The binder covers a mostly helical surface on its target, a PIN domain-containing protein from Thermococcaceae. A tryptophan and several aliphatic side chains give this patch a hydrophobic character, while lysines and arginines stand along its helices and neighbouring loops. The binder is a 68-residue minibinder that meets it with two helices and the loop between them.

Target sequence: MTSGKIRVVLDTSILVSALKSKNPERSPAWRILKALVSGEVENYLSDEIWEEMSRVLMEIAEGTKREILALQILTLVKRKSIVVQPEPKFSGDAKFIKKLKDPSDAKFFDVAYTAKADYIISENTKHIVQMRDEATKTYRFDGRKVKILKAGEFVREVLR

Starting binder sequence: NHKLRRLERQIDAAVAEYLGKYLAHFAYINAGEEPDPKIMRRTLKEHLEYVAEFMRLQRLIAAERAKL

Predicted starting complex, target first:
Amino acid sequence: MTSGKIRVVLDTSILVSALKSKNPERSPAWRILKALVSGEVENYLSDEIWEEMSRVLMEIAEGTKREILALQILTLVKRKSIVVQPEPKFSGDAKFIKKLKDPSDAKFFDVAYTAKADYIISENTKHIVQMRDEATKTYRFDGRKVKILKAGEFVREVLR
Amino acid sequence: NHKLRRLERQIDAAVAEYLGKYLAHFAYINAGEEPDPKIMRRTLKEHLEYVAEFMRLQRLIAAERAKL
């Protein structure tokens, strides 16, 4: 039973924000990673999400001073997350994909549905964030809903 | 299970300690453009030691869970 912990699905953009941060003490992304380490939140992954996170962070960081930081972030996220094997509910839904406009982002919704996540956290305003209702910041899952927040919103509204 | 909970606490402590080390690394990251090979090698060594300890604890946890 995981009641009492906040269940989240982090988009790759949150890890990228942490990687590119110049001051982790002022970074909402780093505050979220600290919440993951402390157990305030539970993060959920799939193999497909993990493969994307690994590829994207290493593409940015390889050969730079941030290369080991990327490995550090990836290791912390992988170690403190729960891996699930979701059904391709949203990935296999042509109407959902048309609204999302980037099929590769559907995997975050598949995991959020399977894990019964409370939040999806993303800086991807073009694809993931635009799926939310503007007034409530929620997306509806067949009788459930998940809140889709940017990192700063999540820190201000949930972790405080 | 007392042993399983102790191992889980050890992993949580290792993660917390490691988070502190790379937050301290930001001064190096922010100080200039060029990687310093000596600092990069030291930081990688620390990372690999951390990964090895994680994997050791993970294997012990898996073995303990298999007994249940």

Every structure and every effect on binding described here is computed rather than measured. Each trial makes one or more replacements in the incumbent, the best binder so far, and is judged against it.

The first trial changes binder Ala31 to Leu at the end of the first helix, where alanine grazes target Lys65. The prediction is reduced binding, so the starting design remains the incumbent. The variant cannot be placed reliably on the target, which leaves no new contacts to explain the loss.

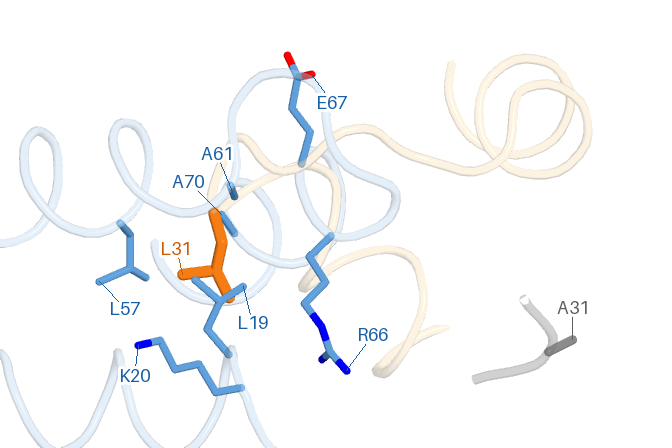
Ala31 to Leu, overlaid on the earlier pose near target Leu19, Ala61 and Arg66, with the old side chain gray, the new one orange and target residues blue. Dashes in these pictures mark polar contacts in a single prediction; the description keeps to bonds found in a majority of the models.

The next trial combines Asp12 to Ala and Ala31 to Gly in the first helix with Glu34 to His in the loop. Asp12 brushes target Lys80, and the other two brush target Lys65. Per the model, the set probably lowers affinity, and it is dropped. No dependable binding arrangement emerges. Glycine may loosen the helix, and removing acids may weaken attraction to the lysines, but these effects cannot be separated.

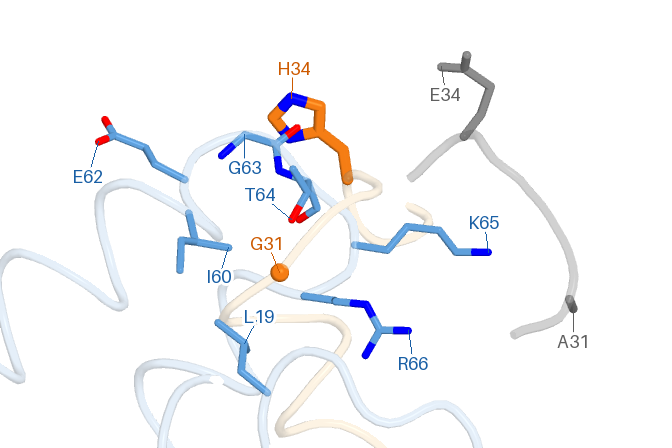
Ala31 to Gly and Glu34 to His, overlaid on the earlier pose near target Thr64, Lys65 and Arg66.

Leu23 to Tyr alters a first-helix residue that rests against target Pro24. Applied to this binder, it is predicted to be detrimental to binding, and leucine stays. The binder's position becomes uncertain, perhaps because a long, rigid ring does not fit the space that leucine fills.

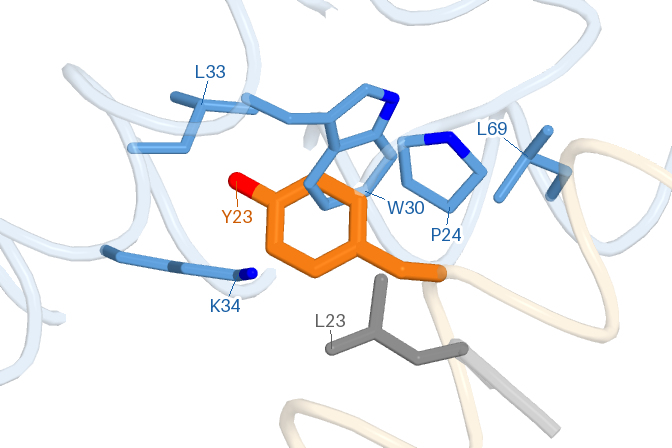
Leu23 to Tyr, overlaid on the earlier pose near target Pro24, Trp30 and Lys34.

Asn30 to Glu, late in the first helix, replaces an amide that hydrogen bonds to the backbone of target Lys22. The variant is expected to be less able to bind and is set aside. It finds no convincing placement. Asparagine can donate a hydrogen bond to a backbone carbonyl, whereas the longer, charged glutamate cannot, which may account for the loss.

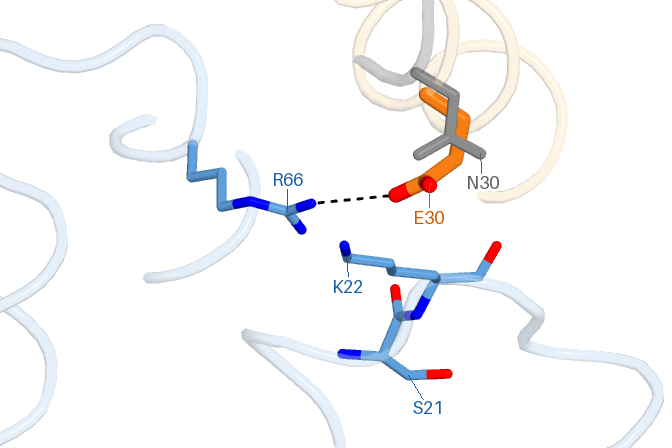
Asn30 to Glu beside target Ser21, Lys22 and Arg66.

One turn back along the helix, Phe26 to Gln replaces a ring lying against target Pro24, Trp30 and Leu69. The prediction is greatly enhanced binding, and this variant becomes the incumbent. Gln26 still touches Pro24 and Leu69 and adds hydrogen bonds to the backbone of target Ala18 and Ser21. Binder Tyr18 trades its hydrogen bond to target Gln72 for contact with Thr75 and Leu76, while binder Tyr28 releases target Lys65. The likely lesson is that a hydrophobic-looking site can hold backbone groups that an amide satisfies and a phenyl ring cannot.

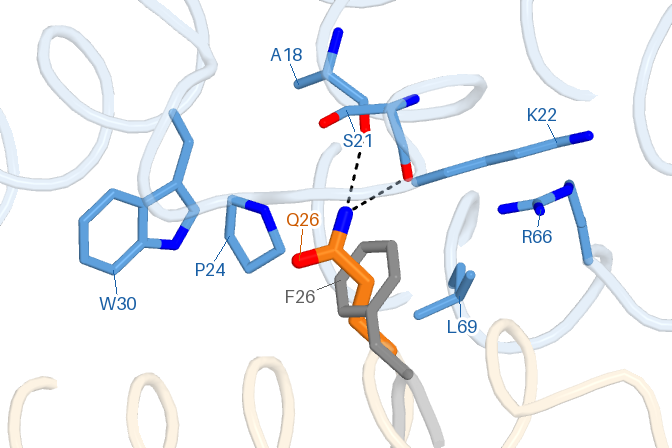
Phe26 to Gln among target Ala18, Ser21, Pro24, Trp30 and Leu69.

Asn30 to Tyr comes next. In the new incumbent, this asparagine leans on target Lys22 and hydrogen bonds to target Arg66 and the Ser21 backbone. Per the model, the replacement probably lowers affinity sharply, so asparagine stays. No trustworthy complex results, plausibly because the bulky ring cannot reproduce those short-range polar links.

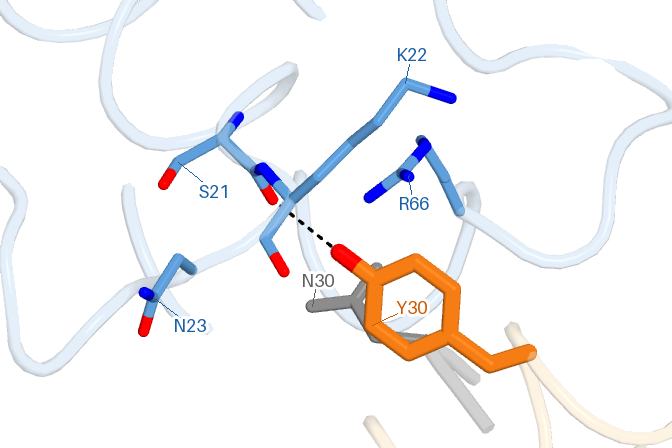
Asn30 to Tyr beside target Ser21, Lys22, Asn23 and Arg66.

His25 to Thr shortens a first-helix side chain that lies against target Ile68 and Leu69. It is predicted to be highly detrimental to binding and is not kept. The binder has no well-defined seat on the target. Threonine may cover too little hydrophobic surface, and it is also a poor helix former.

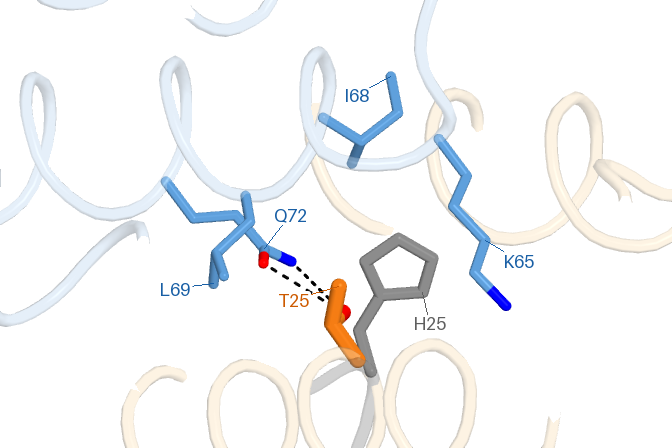
His25 to Thr near target Ile68, Leu69 and Gln72.

Ile11 to His, Leu19 to Val and Asn30 to Trp are tried together along the first helix. Ile11 skims target Arg79, Leu19 meets target Lys34, Val37 and Leu76, and Asn30 engages target Ser21, Lys22 and Arg66. The variant is expected to be far less able to bind, and the incumbent stands. Its placement is unresolved. The earlier results at binder position 30 make tryptophan a suspect, though the other replacements may contribute.

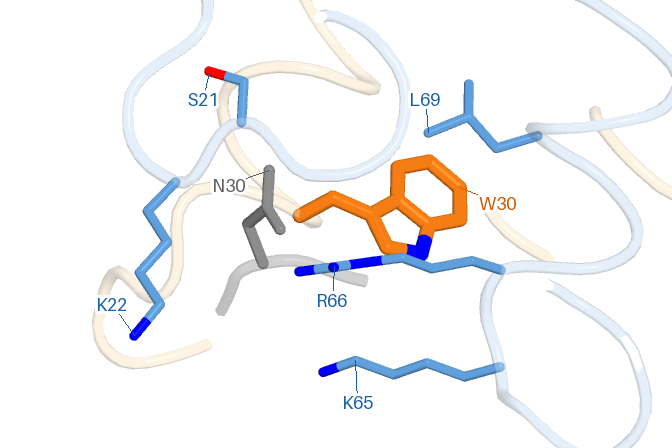
Asn30 to Trp near target Ser21, Lys22 and Arg66.

Another trial joins Asp12 to Ile with two second-helix replacements, Val51 to Ile and Phe54 to Met. Asp12 now forms a salt bridge with target Lys80, Val51 just reaches target Thr75, and Phe54 rests on target Thr75 and Arg79. The prediction is greatly reduced binding, and none is retained. With no reliable complex to inspect, the removal of the salt bridge and of the aromatic ring are only candidate causes.

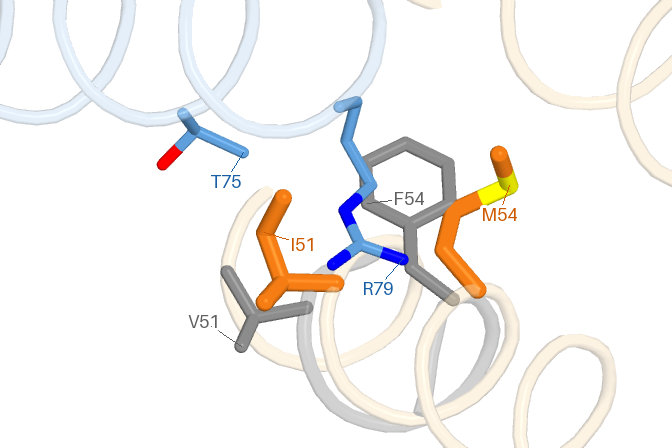
Val51 to Ile and Phe54 to Met, overlaid on the earlier pose near target Thr75 and Arg79.

Val51 to Trp, made alone, enlarges the residue that lightly touches target Thr75. Per the model, it probably lowers affinity by a wide margin, so valine remains. The bound orientation is left in doubt. A light contact need not mean spare room, and the indole may crowd either the target or the binder's own helices.

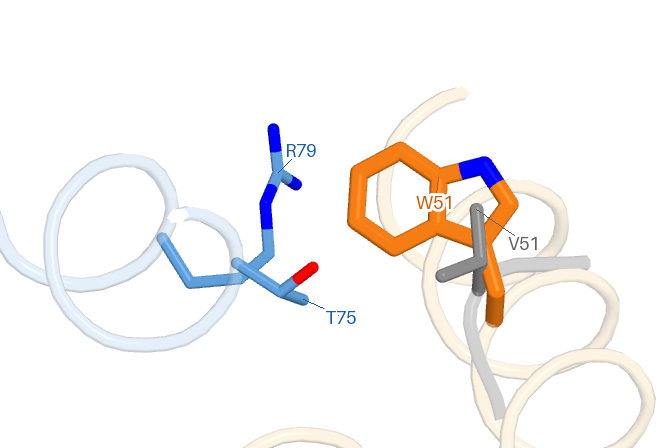
Val51 to Trp, overlaid on the earlier pose near target Thr75 and Arg79.

Ile11 to Arg, Tyr18 to Ile and Phe54 to Asp span both helices. On the target, Ile11 grazes Arg79, Tyr18 covers Gln72, Thr75 and Leu76, and Phe54 meets Thr75 and Arg79. The combination is predicted to be detrimental to binding and is discarded. Asp54 forms a salt bridge with target Arg79, but Arg11 brings a positive charge close to that same residue, and Ile18 reaches only target Leu76. Repulsion and lost aromatic contact may together outweigh the new ion pair.

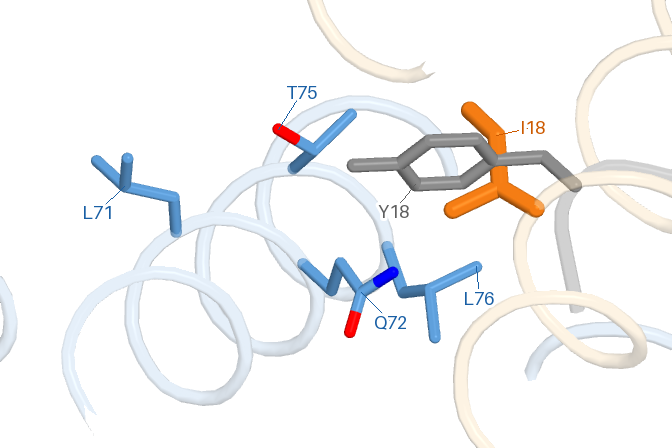
Tyr18 to Ile facing target Gln72, Thr75 and Leu76.

Tyr22 to Val, in the first helix, shrinks a residue that contacts target Trp30, Leu69, Gln72, Ile73 and Leu76. The variant is expected to be far better able to bind, and it takes over as incumbent. Val22 keeps target Trp30, Gln72 and Leu76. Elsewhere, the backbone of binder Gly32 gains a hydrogen bond to target Lys65, and binder His47 reaches target Gln72. A compact hydrophobic group may let the whole binder settle more comfortably, even though it touches less itself.

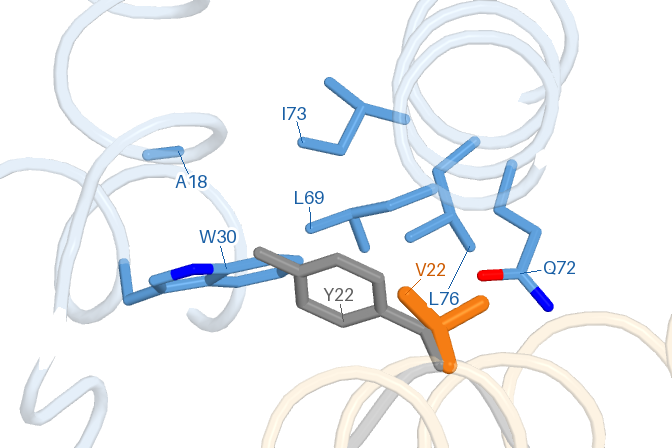
Tyr22 to Val among target Trp30, Leu69, Gln72, Ile73 and Leu76.

Ile29 to Glu changes a first-helix side chain nestled against target Lys65, Arg66 and Leu69. The prediction is reduced binding, and isoleucine is retained. Glu29 keeps the backbone hydrogen bond to Lys65 and adds a salt bridge with Arg66, but it loses Leu69, and binder His25 parts from target Ile68 and Leu69. The charge pair apparently does not repay the hydrophobic contact given up.

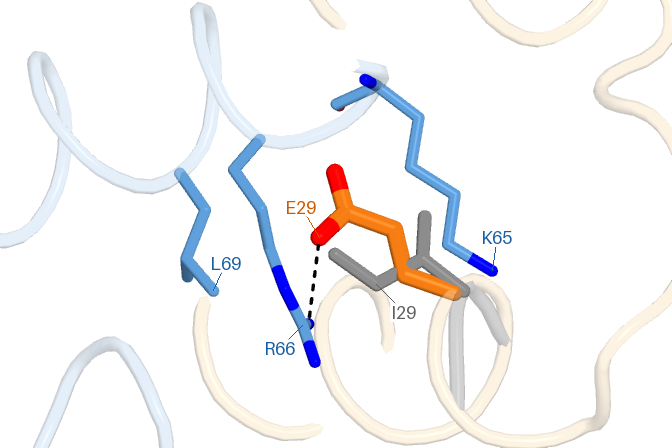
Ile29 to Glu beside target Lys65, Arg66 and Leu69.

Val22 to Gln puts an amide where valine meets target Trp30, Gln72 and Leu76. Per the model, it probably lowers affinity steeply, so valine stays. Gln22 retains Trp30 and Gln72 but loses Leu76, and binder Val15, Tyr18 and His25 also shed contact. Burying a polar group without a hydrogen-bond partner is the likely cost, in contrast to binder position 26, where the target backbone offers partners.

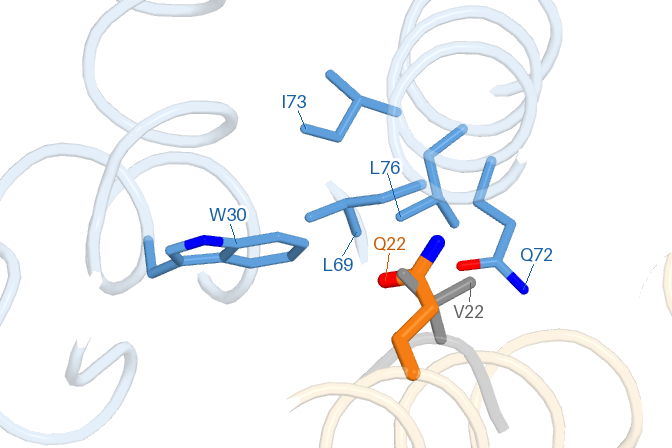
Val22 to Gln among target Trp30, Gln72 and Leu76.

Met55 to Asp alters a second-helix residue with no lasting contact to the target. It is predicted to be roughly neutral for binding, and the incumbent is unchanged. Asp55 also finds no steady partner, which may explain the indifference, although binder Val15 and His47 slip from target Arg79 and Gln72, respectively.

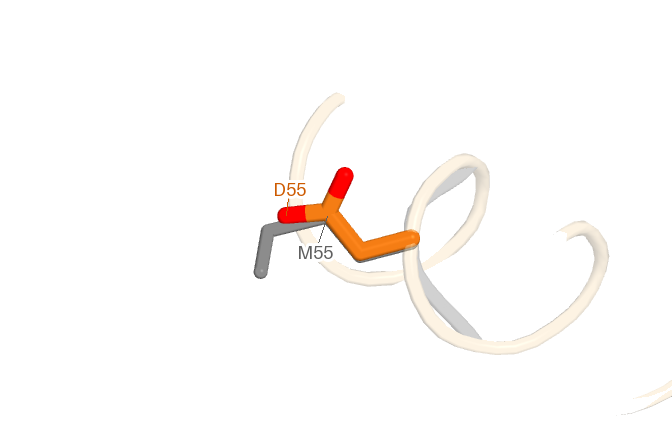
Met55 to Asp, with no target residue near enough to be drawn.

Met55 to Asp is then combined with Ile11 to Phe and, in the loop, Gly32 to Ala. In the incumbent, neither Met55 nor Ile11 touches the target consistently, while the Gly32 backbone hydrogen bonds to target Lys65. The variant is expected to be better able to bind, and all three replacements carry forward. Phe11 lies against target Arg79, Asp55 now forms a salt bridge with it, and Ala32 preserves the backbone bond. Ring and acid may cooperate around the arginine, but no single replacement can take the credit.

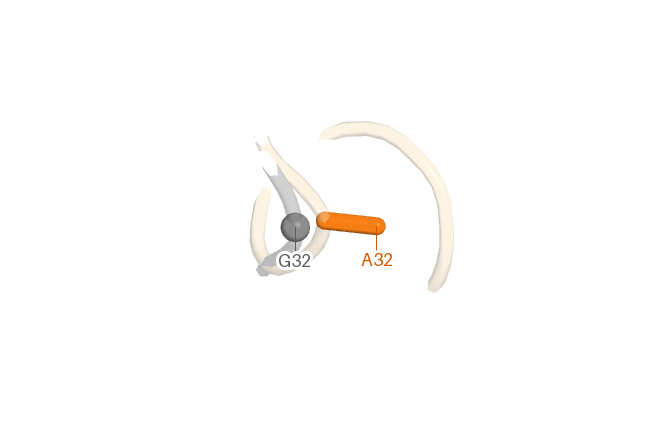
Gly32 to Ala, with no target residue within drawing range.

His47 to Tyr extends a second-helix residue that touches target Leu71. The prediction is essentially unchanged binding, so histidine remains. Tyr47 keeps Leu71, reaches target Gln72 and hydrogen bonds to target Thr75. However, binder Tyr18 withdraws from target Thr75 and Leu76, and binder Leu19 also leaves Leu76, so gains and losses may cancel.

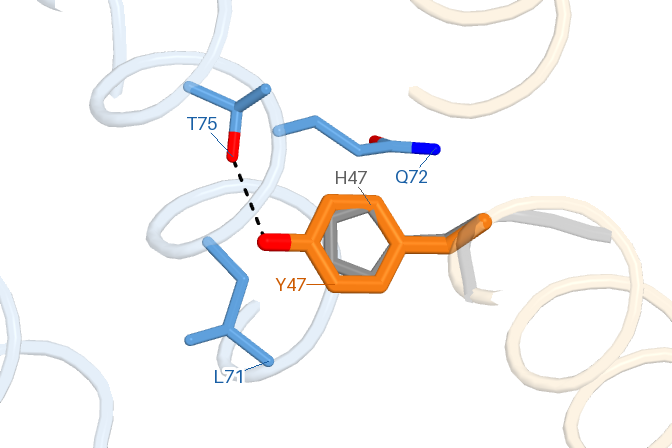
His47 to Tyr facing target Leu71, Gln72 and Thr75.

His25 to Ile replaces a ring that now contacts target Ile68, Leu69 and Gln72. Per the model, it probably leaves affinity about the same, and it is not adopted. Ile25 only grazes Gln72, but binder Gln26 gains a hydrogen bond to the backbone of target Leu19, and binder His47 reaches target Gln72 and Thr75. These shifts may compensate. Isoleucine's hydrophobicity may also suit the site better than threonine, though that was tried in an earlier incumbent.

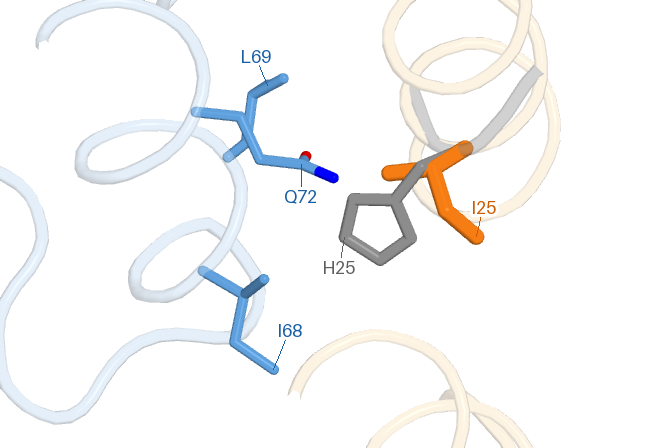
His25 to Ile near target Ile68, Leu69 and Gln72.

Val22 to Lys, Asn30 to Leu and Ala32 to Leu are made together. On the target, Val22 meets Trp30, Gln72 and Leu76, Asn30 hydrogen bonds to Arg66 and the backbone of Ser21 and Lys22, and the Ala32 backbone bonds to Lys65. The set is predicted to be severely detrimental to binding and is rejected. No credible bound arrangement appears. A buried charge and the loss of the amide are both plausible causes, but neither is isolated.

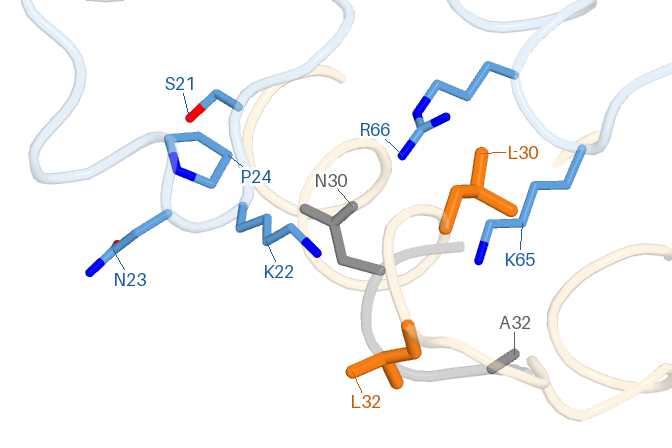
Asn30 to Leu and Ala32 to Leu near target Ser21, Lys22, Lys65 and Arg66.

The best design overall carries Ile11 to Phe, Tyr22 to Val, Phe26 to Gln, Gly32 to Ala and Met55 to Asp. It is predicted to bind far better than the start, and its interface is modelled with confidence.

Final binder sequence: NHKLRRLERQFDAAVAEYLGKVLAHQAYINAAEEPDPKIMRRTLKEHLEYVAEFDRLQRLIAAERAKL

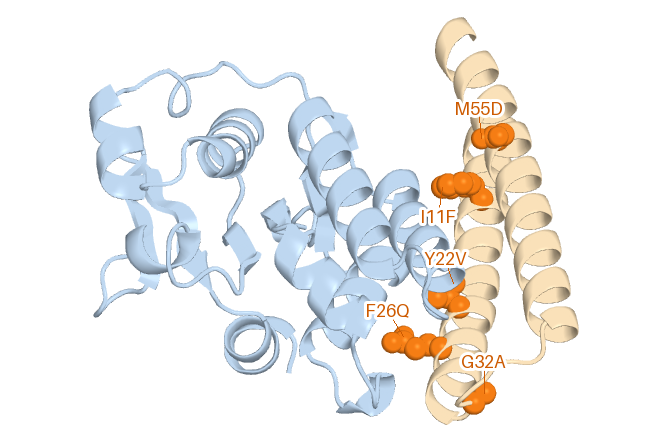
The whole final complex, with the target pale blue, the binder pale orange and the side chains that differ from the start as orange spheres.

Against this target, the predictions favor a first helix that combines close hydrophobic fit with well-placed amides. The clearest preferences are a compact nonpolar residue at binder position 22, facing target Trp30 and Leu76, and glutamine at 26, bonding to the backbone of target Ala18 and Ser21. Binder Asn30 extends that polar network, while binder Tyr18, Leu19, Leu23 and Ile29 supply the surrounding packing. Around target Arg79 and Lys80, the favored design has phenylalanines at binder positions 11 and 54 and aspartates at 12 and 55, although support for these comes only from combined replacements. Binder position 25 accepts histidine or isoleucine, and 47 histidine or tyrosine.

The predictions disfavor tyrosine or glutamine at binder position 22, threonine at 25, every replacement tried at 30, and added bulk at 23, 31 or 51. They also caution against trading hydrophobic contact for a salt bridge, as at binder position 29, however inviting the target's positive charges look.